# Designing an antibody Fv against ribosomal protein uL22

The target is large ribosomal subunit protein uL22 from Elusimicrobiota, possibly a single domain of it.

Target sequence: MEAKATAKFVRYTPRKVNQVLALIRNKKVEKTLEILSFLPKSTAVLVKKVLKSATANAGKFEDYSGLKVKEAWVGNGPILKRIRAGSKGRSMPIKKRTVHLTIIVTDASTYLRKK

Starting antibody, numbered sequentially along each chain: VH: QVQLPESGPRLVKPSETLSLTCSVSGESIDNDEYYWTWIRQHPGKGLEWIGNIYYNGRTDYSPSLKTRLTISIDTSKNQFYLRLNSATAADTAVYYCARLLIIWDRGTIRGVAMDVWGQGTTVTVSS VL: DIVMTQSPLSLPVTPGEPASISCRSSQSLLDSDGNNDLDWYLQKPGQSPQLLIYLASERASGVPDRFSGSGSGTYFTLKISRVEAEDVGVYYCMQSDDLPLTFGQGTKVEIK

All structures and outcomes here are computed predictions, and real binding may differ.

## Round 1

The swaps are heavy D60->Q, heavy G111->L and light D98->E, and the variant is predicted to bind far less strongly than the starting design, the current lead. Heavy D60 forms a salt bridge with target R113, which neutral glutamine cannot keep. Heavy G111 and light D98 only graze target Y111 and K115, respectively. The variant cannot be placed reliably on the target, so its new contacts are unknown.

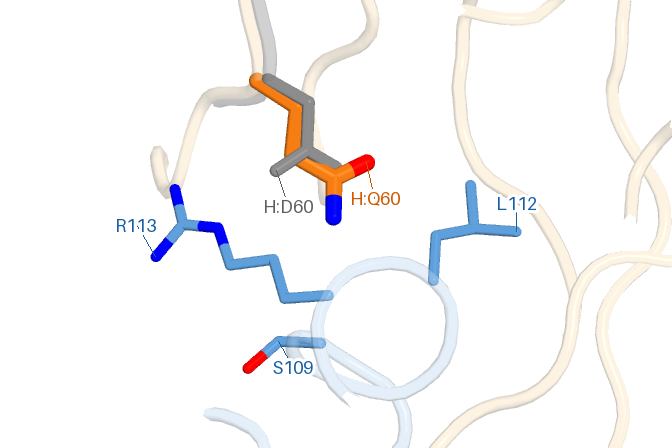
Heavy D60->Q near target S109, L112 and R113, overlaid on the earlier pose, with the old side chain gray, the new one orange and target residues blue. In every panel, a dashed line is a polar contact in that particular model; some don't hold up in repeat predictions, and the text doesn't count them.

## Round 2

On this prediction, heavy Y35->Q, N56->H and D60->Y would make binding far weaker. In the lead, heavy Y35 hydrogen-bonds to the backbone of target A108 and rests against L112, while heavy N56 lies against target S65 and G66. Glutamine can hydrogen-bond but lacks tyrosine's broad ring, which may matter here. The salt bridge from heavy D60 is also removed, and no dependable pose emerges.

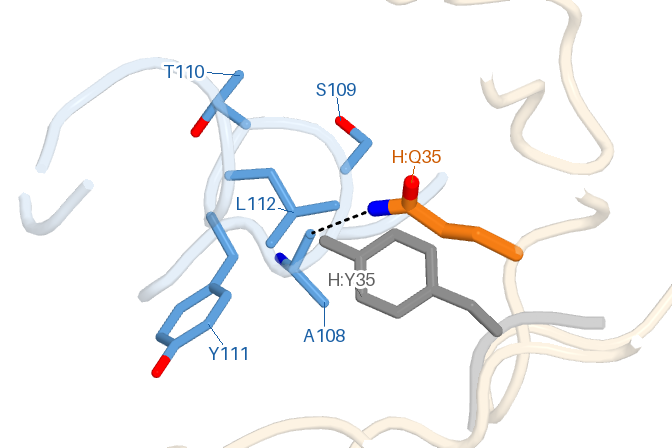
Heavy Y35->Q beside target A108 through L112.

## Round 3

According to the prediction, the variant with heavy D32->L, heavy I109->T and light D97->S binds worse than the current lead. The two aspartates pair with target K68 and K115, respectively, and heavy I109 sits against target A108 and Y111. Giving up salt bridges and hydrophobic surface together could explain the decline, though the variant's placement is uncertain.

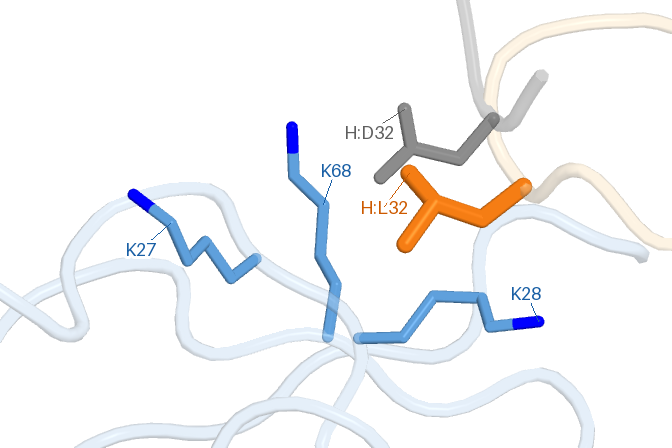
Heavy D32->L with target K27, K28 and K68.

## Round 4

Heavy N31->D, D60->Q and R106->G give a predicted result far better than the current lead. Heavy Q60 trades the salt bridge to target R113 for contact with L112 and a hydrogen bond to its backbone. Heavy D31 finds no lasting partner, and heavy G106 brushes target N26 and K68, where the arginine brushed K70.

The pose shifts too. Target K28 leaves heavy D30 and forms salt bridges with heavy D32 and E33. Heavy D32 no longer leans on target K68, and heavy Y55 gains a hydrogen bond to target S65.

Removing an arginine and adding an aspartate may suit this lysine-rich surface, but no swap is tested alone. Heavy D60->Q also appeared in round 1, so its companions evidently matter. All three swaps carry forward.

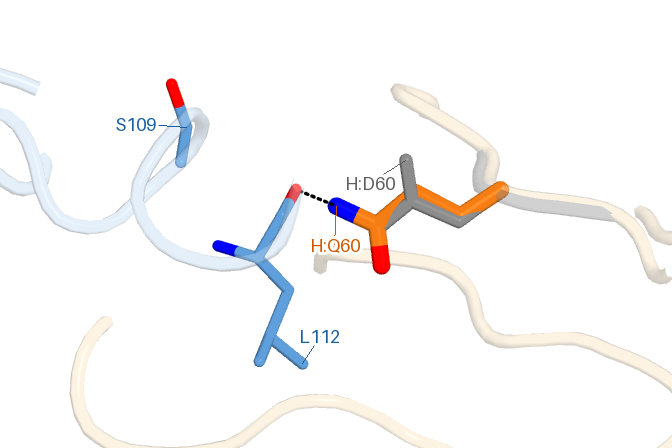
Heavy D60->Q near target S109 and L112, with the old binder overlaid on the new pose.

## Round 5

With heavy Y55->H, G107->N and I109->T in place, the binder is expected to fall far short of the current lead. Heavy Y55 touches and hydrogen-bonds to target S65. The backbone of heavy G107 bonds to target N26 and T106, a close approach that a side chain might obstruct. Threonine would offer less hydrophobic surface than heavy I109 presents to target T106, A108 and Y111. The variant has no trustworthy pose to check these ideas against.

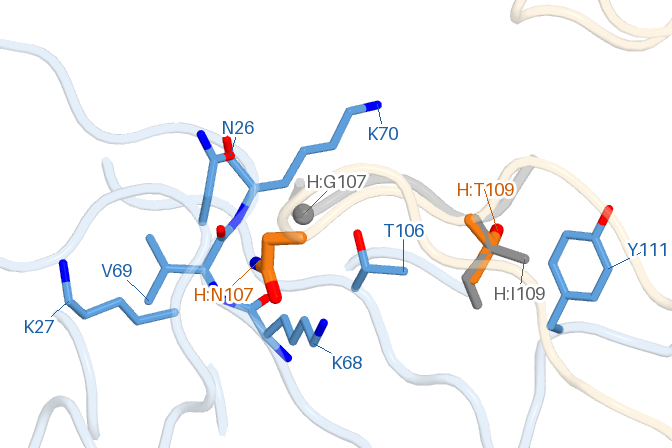
Heavy G107->N and I109->T, overlaid on the earlier pose, with target N26, K27, K68, V69, K70, T106 and Y111.

## Round 6

With heavy Y55->G, heavy R58->P and light L101->M, the modelled interaction is reinforced relative to the current lead. Heavy G55 gives up the contact with target S65. Heavy P58 still rests on target S109 but loses the arginine's backbone hydrogen bond there and its contact with T110. Light M101 loses a faint touch on target L112.

The gains lie elsewhere: heavy Y35 adds a hydrogen bond to the backbone of target Y111, and heavy Y54 settles against A108. Glycine and proline may reshape CDR-H2 so that these tyrosines seat better, and shedding another positive charge may help. All three swaps join the lead.

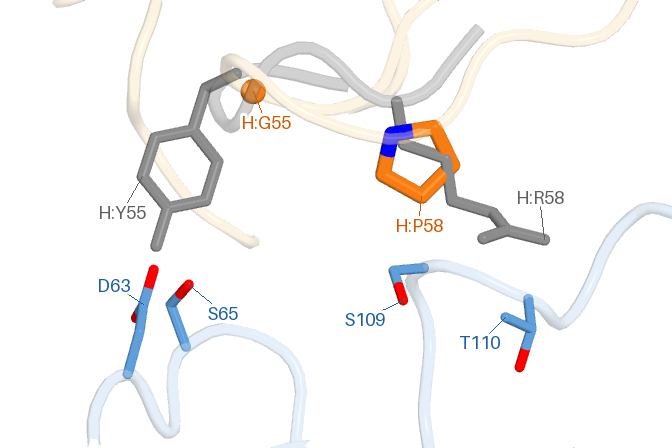
Heavy R58->P and Y55->G with target D63, S65, S109 and T110.

## Round 7

The variant carrying heavy Y35->D, heavy G111->L and light L99->Q is predicted to bind far less strongly than the current lead. Heavy Y35 now hydrogen-bonds to the backbone of target A108, Y111 and L112, and aspartate is probably too short to stand in. Light L99 nestles against target L112 and R113, with a main-chain hydrogen bond to R113. Both swaps put polar groups beside a target leucine, while heavy L111 adds bulk near target Y111. The binder's position is unresolved.

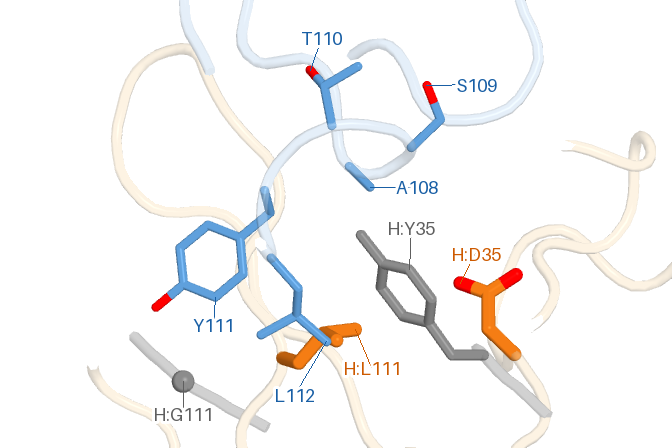
Heavy Y35->D and G111->L, overlaid on the earlier pose, beside target A108 through L112.

## Round 8

On this prediction, heavy Y54->I, heavy G107->S and light L99->I would weaken binding greatly. Heavy Y54 lays a flat ring against target A108 and S109, and heavy G107 again gains a side chain where its backbone meets the target. Isoleucine keeps light position 99 hydrophobic but branches closer to the main chain. Shape may be the problem at any of these sites, but no reliable pose shows which.

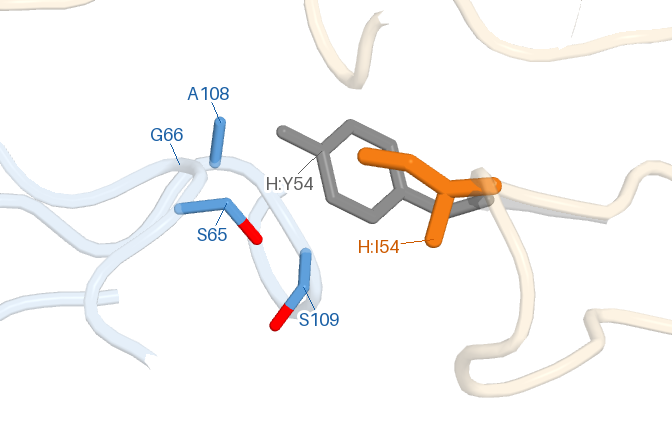
Heavy Y54->I, overlaid on the earlier pose, with target S65, G66, A108 and S109.

## Round 9

The variant with heavy T108->W, light D98->W and light L99->Y is computed to bind far worse than the current lead. Heavy T108 only skims target K70 and T106, while light D98 now lies against target K115 and hydrogen-bonds to its backbone. Three large rings may crowd the interface, and an acid is lost beside a lysine. The model cannot settle on a placement.

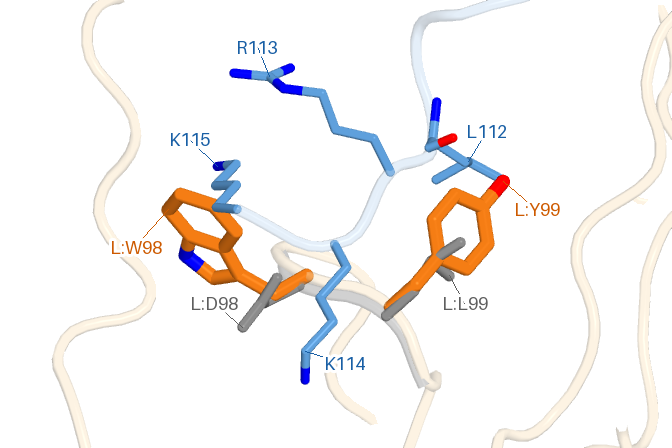
Light D98->W and L99->Y, overlaid on the earlier pose, beside target L112 through K115.

## Round 10

Heavy P58->F, light D98->S and light L99->V yield a prediction far below the current lead. Phenylalanine replaces the compact, rigid proline against target S109. The smaller light-chain residues may leave target L112, R113 and K115 poorly supported. With no firm pose, this remains an inference.

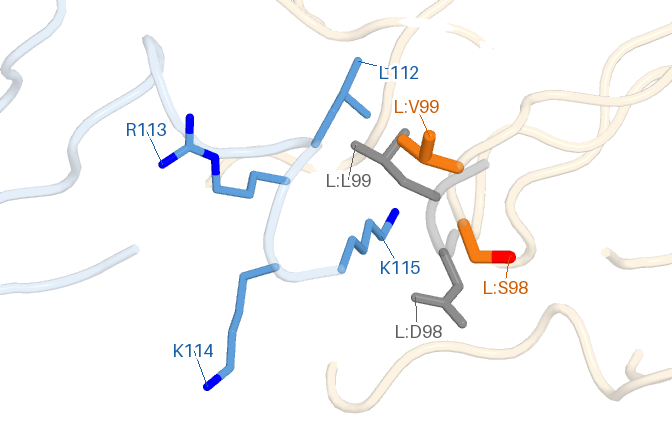
Light L99->V and D98->S beside target L112 through K115.

## Round 11

With heavy Y35->P, light D31->T and light L99->W in place, the binder is predicted to underperform the current lead by a wide margin. Proline has no hydroxyl to offer the target backbone, and tryptophan may overfill the space beside target L112 and R113. Light D31 has only a glancing contact with target Y111 to lose. The variant's own contacts cannot be established.

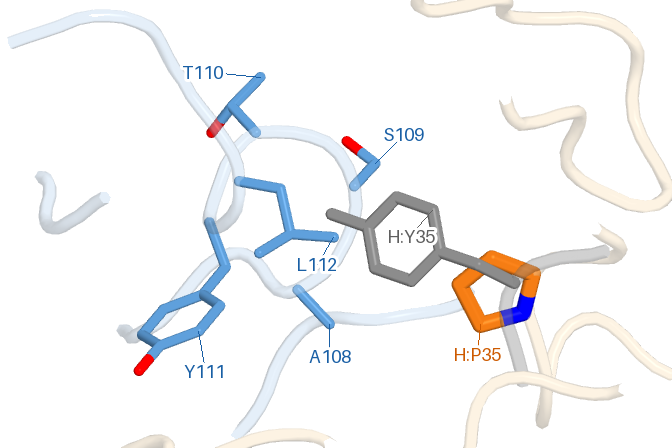
Heavy Y35->P, overlaid on the earlier pose, beside target A108 through L112.

## Round 12

With heavy Y35->I, heavy G106->Y and light S96->M, the predicted interaction is badly undermined relative to the current lead. Isoleucine is hydrophobic but cannot supply the tyrosine's side-chain hydrogen bonds. The other swaps enlarge residues at the fringe, heavy G106 near target N26 and K68 and light S96 near target L112. No convincing pose is found.

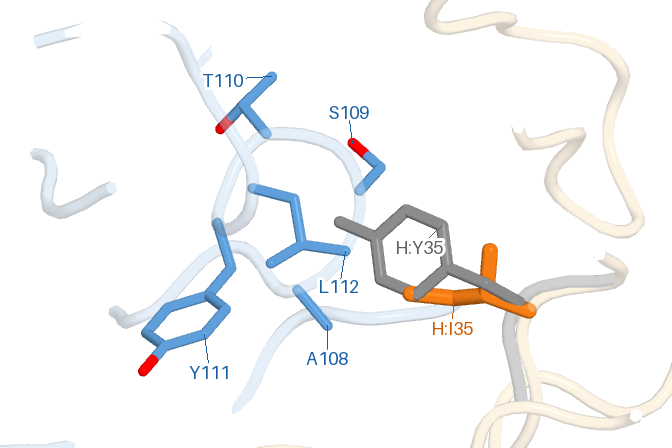
Heavy Y35->I, overlaid on the earlier pose, beside target A108 through L112.

## Round 13

The variant with heavy D32->E, Q60->N and G106->D is expected to bind less strongly than the current lead. Heavy E32 keeps the salt bridge to target K28 and the hydrogen bond to the G66 backbone, but leans on those residues instead of S65. Heavy Q60 by now only grazes target S109 and L112, whereas N60 hydrogen-bonds to R113. Heavy D106 comes to rest against target N26, and light M101 against L112.

However, heavy Y35 loses its bonds to the backbone of target Y111 and L112, and light D97 loses its backbone bond to K115. These distant losses may outweigh the local gains.

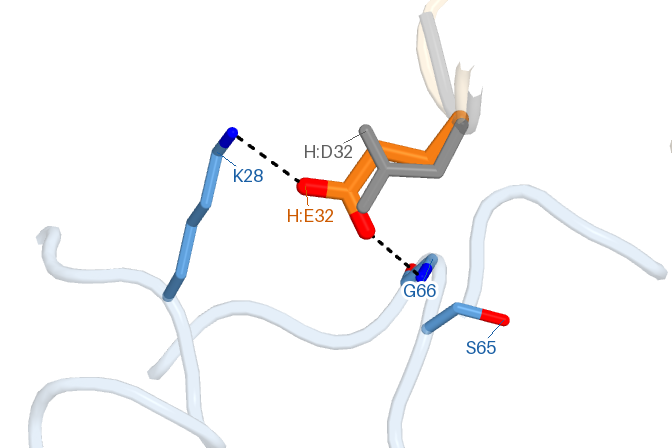
Heavy D32->E with target K28, S65 and G66.

## Round 14

On this prediction, heavy D32->S, W104->D and R110->V would make binding far weaker than in the current lead. Serine cannot form the salt bridge to target K28, and aspartate lacks the wide face that heavy W104 spreads over target K68, T106 and A108. Heavy R110 has little contact, just brushing target Y111. The lost bridge and ring are plausible causes, though the pose is undetermined.

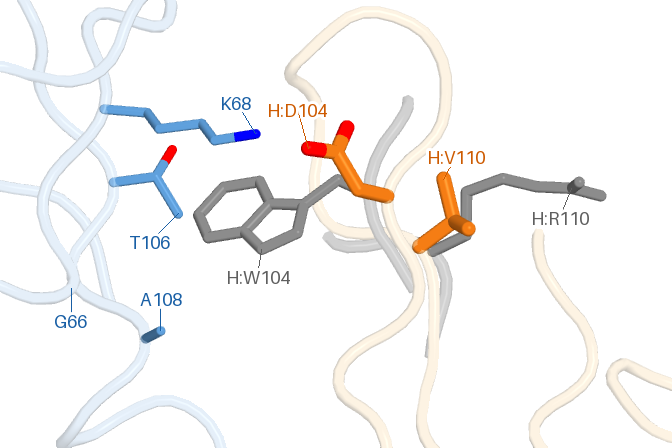
Heavy W104->D and R110->V, overlaid on the earlier pose, with target G66, K68, T106 and A108.

## The resulting design

The best design is the round 6 lead, which combines heavy N31->D, Y55->G, R58->P, D60->Q and R106->G with light L101->M. It is predicted to bind far better than the start, with moderate confidence in the interface.

Final sequence: VH: QVQLPESGPRLVKPSETLSLTCSVSGESIDDDEYYWTWIRQHPGKGLEWIGNIYGNGPTQYSPSLKTRLTISIDTSKNQFYLRLNSATAADTAVYYCARLLIIWDGGTIRGVAMDVWGQGTTVTVSS VL: DIVMTQSPLSLPVTPGEPASISCRSSQSLLDSDGNNDLDWYLQKPGQSPQLLIYLASERASGVPDRFSGSGSGTYFTLKISRVEAEDVGVYYCMQSDDLPMTFGQGTKVEIK

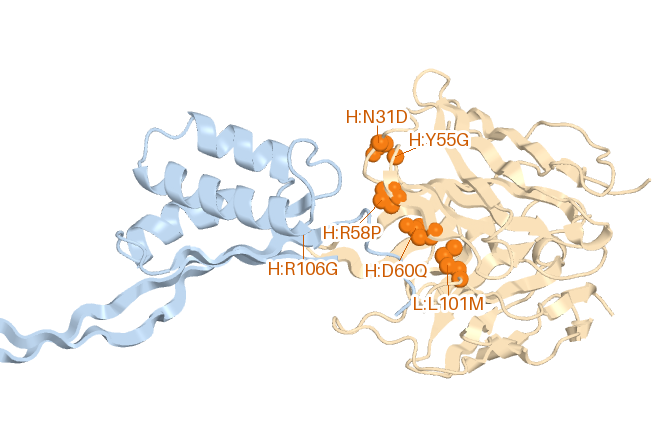
The whole final complex, with the target pale blue, the binder pale orange and side chains that differ from the start as orange spheres.

## What this target wants

The predictions favor a binder that grips the target from T106 to K115. Heavy Y35 reaches the backbone there with a hydrogen-bonding ring, and heavy Y54 and W104 provide flat aromatic surfaces around target A108. Heavy I109, heavy V112 and light L99 supply medium-sized hydrophobic side chains around target Y111 and L112. Heavy G107 lets the CDR-H3 backbone approach target N26 and T106, and compact heavy P58 sits against S109.

They also favor acids facing the flanking lysines: heavy D32 and E33 at target K28, and light D97 and D98 at K115. Both improvements removed an arginine, which fits a target rich in positive charge.

The changes to avoid are replacing heavy Y35 or light L99, even with another hydrophobic residue, adding bulk at heavy G107 or G111, making heavy I109 polar, and stripping those acids. Because every swap came with others, these are patterns across variants, and no single residue's contribution is established.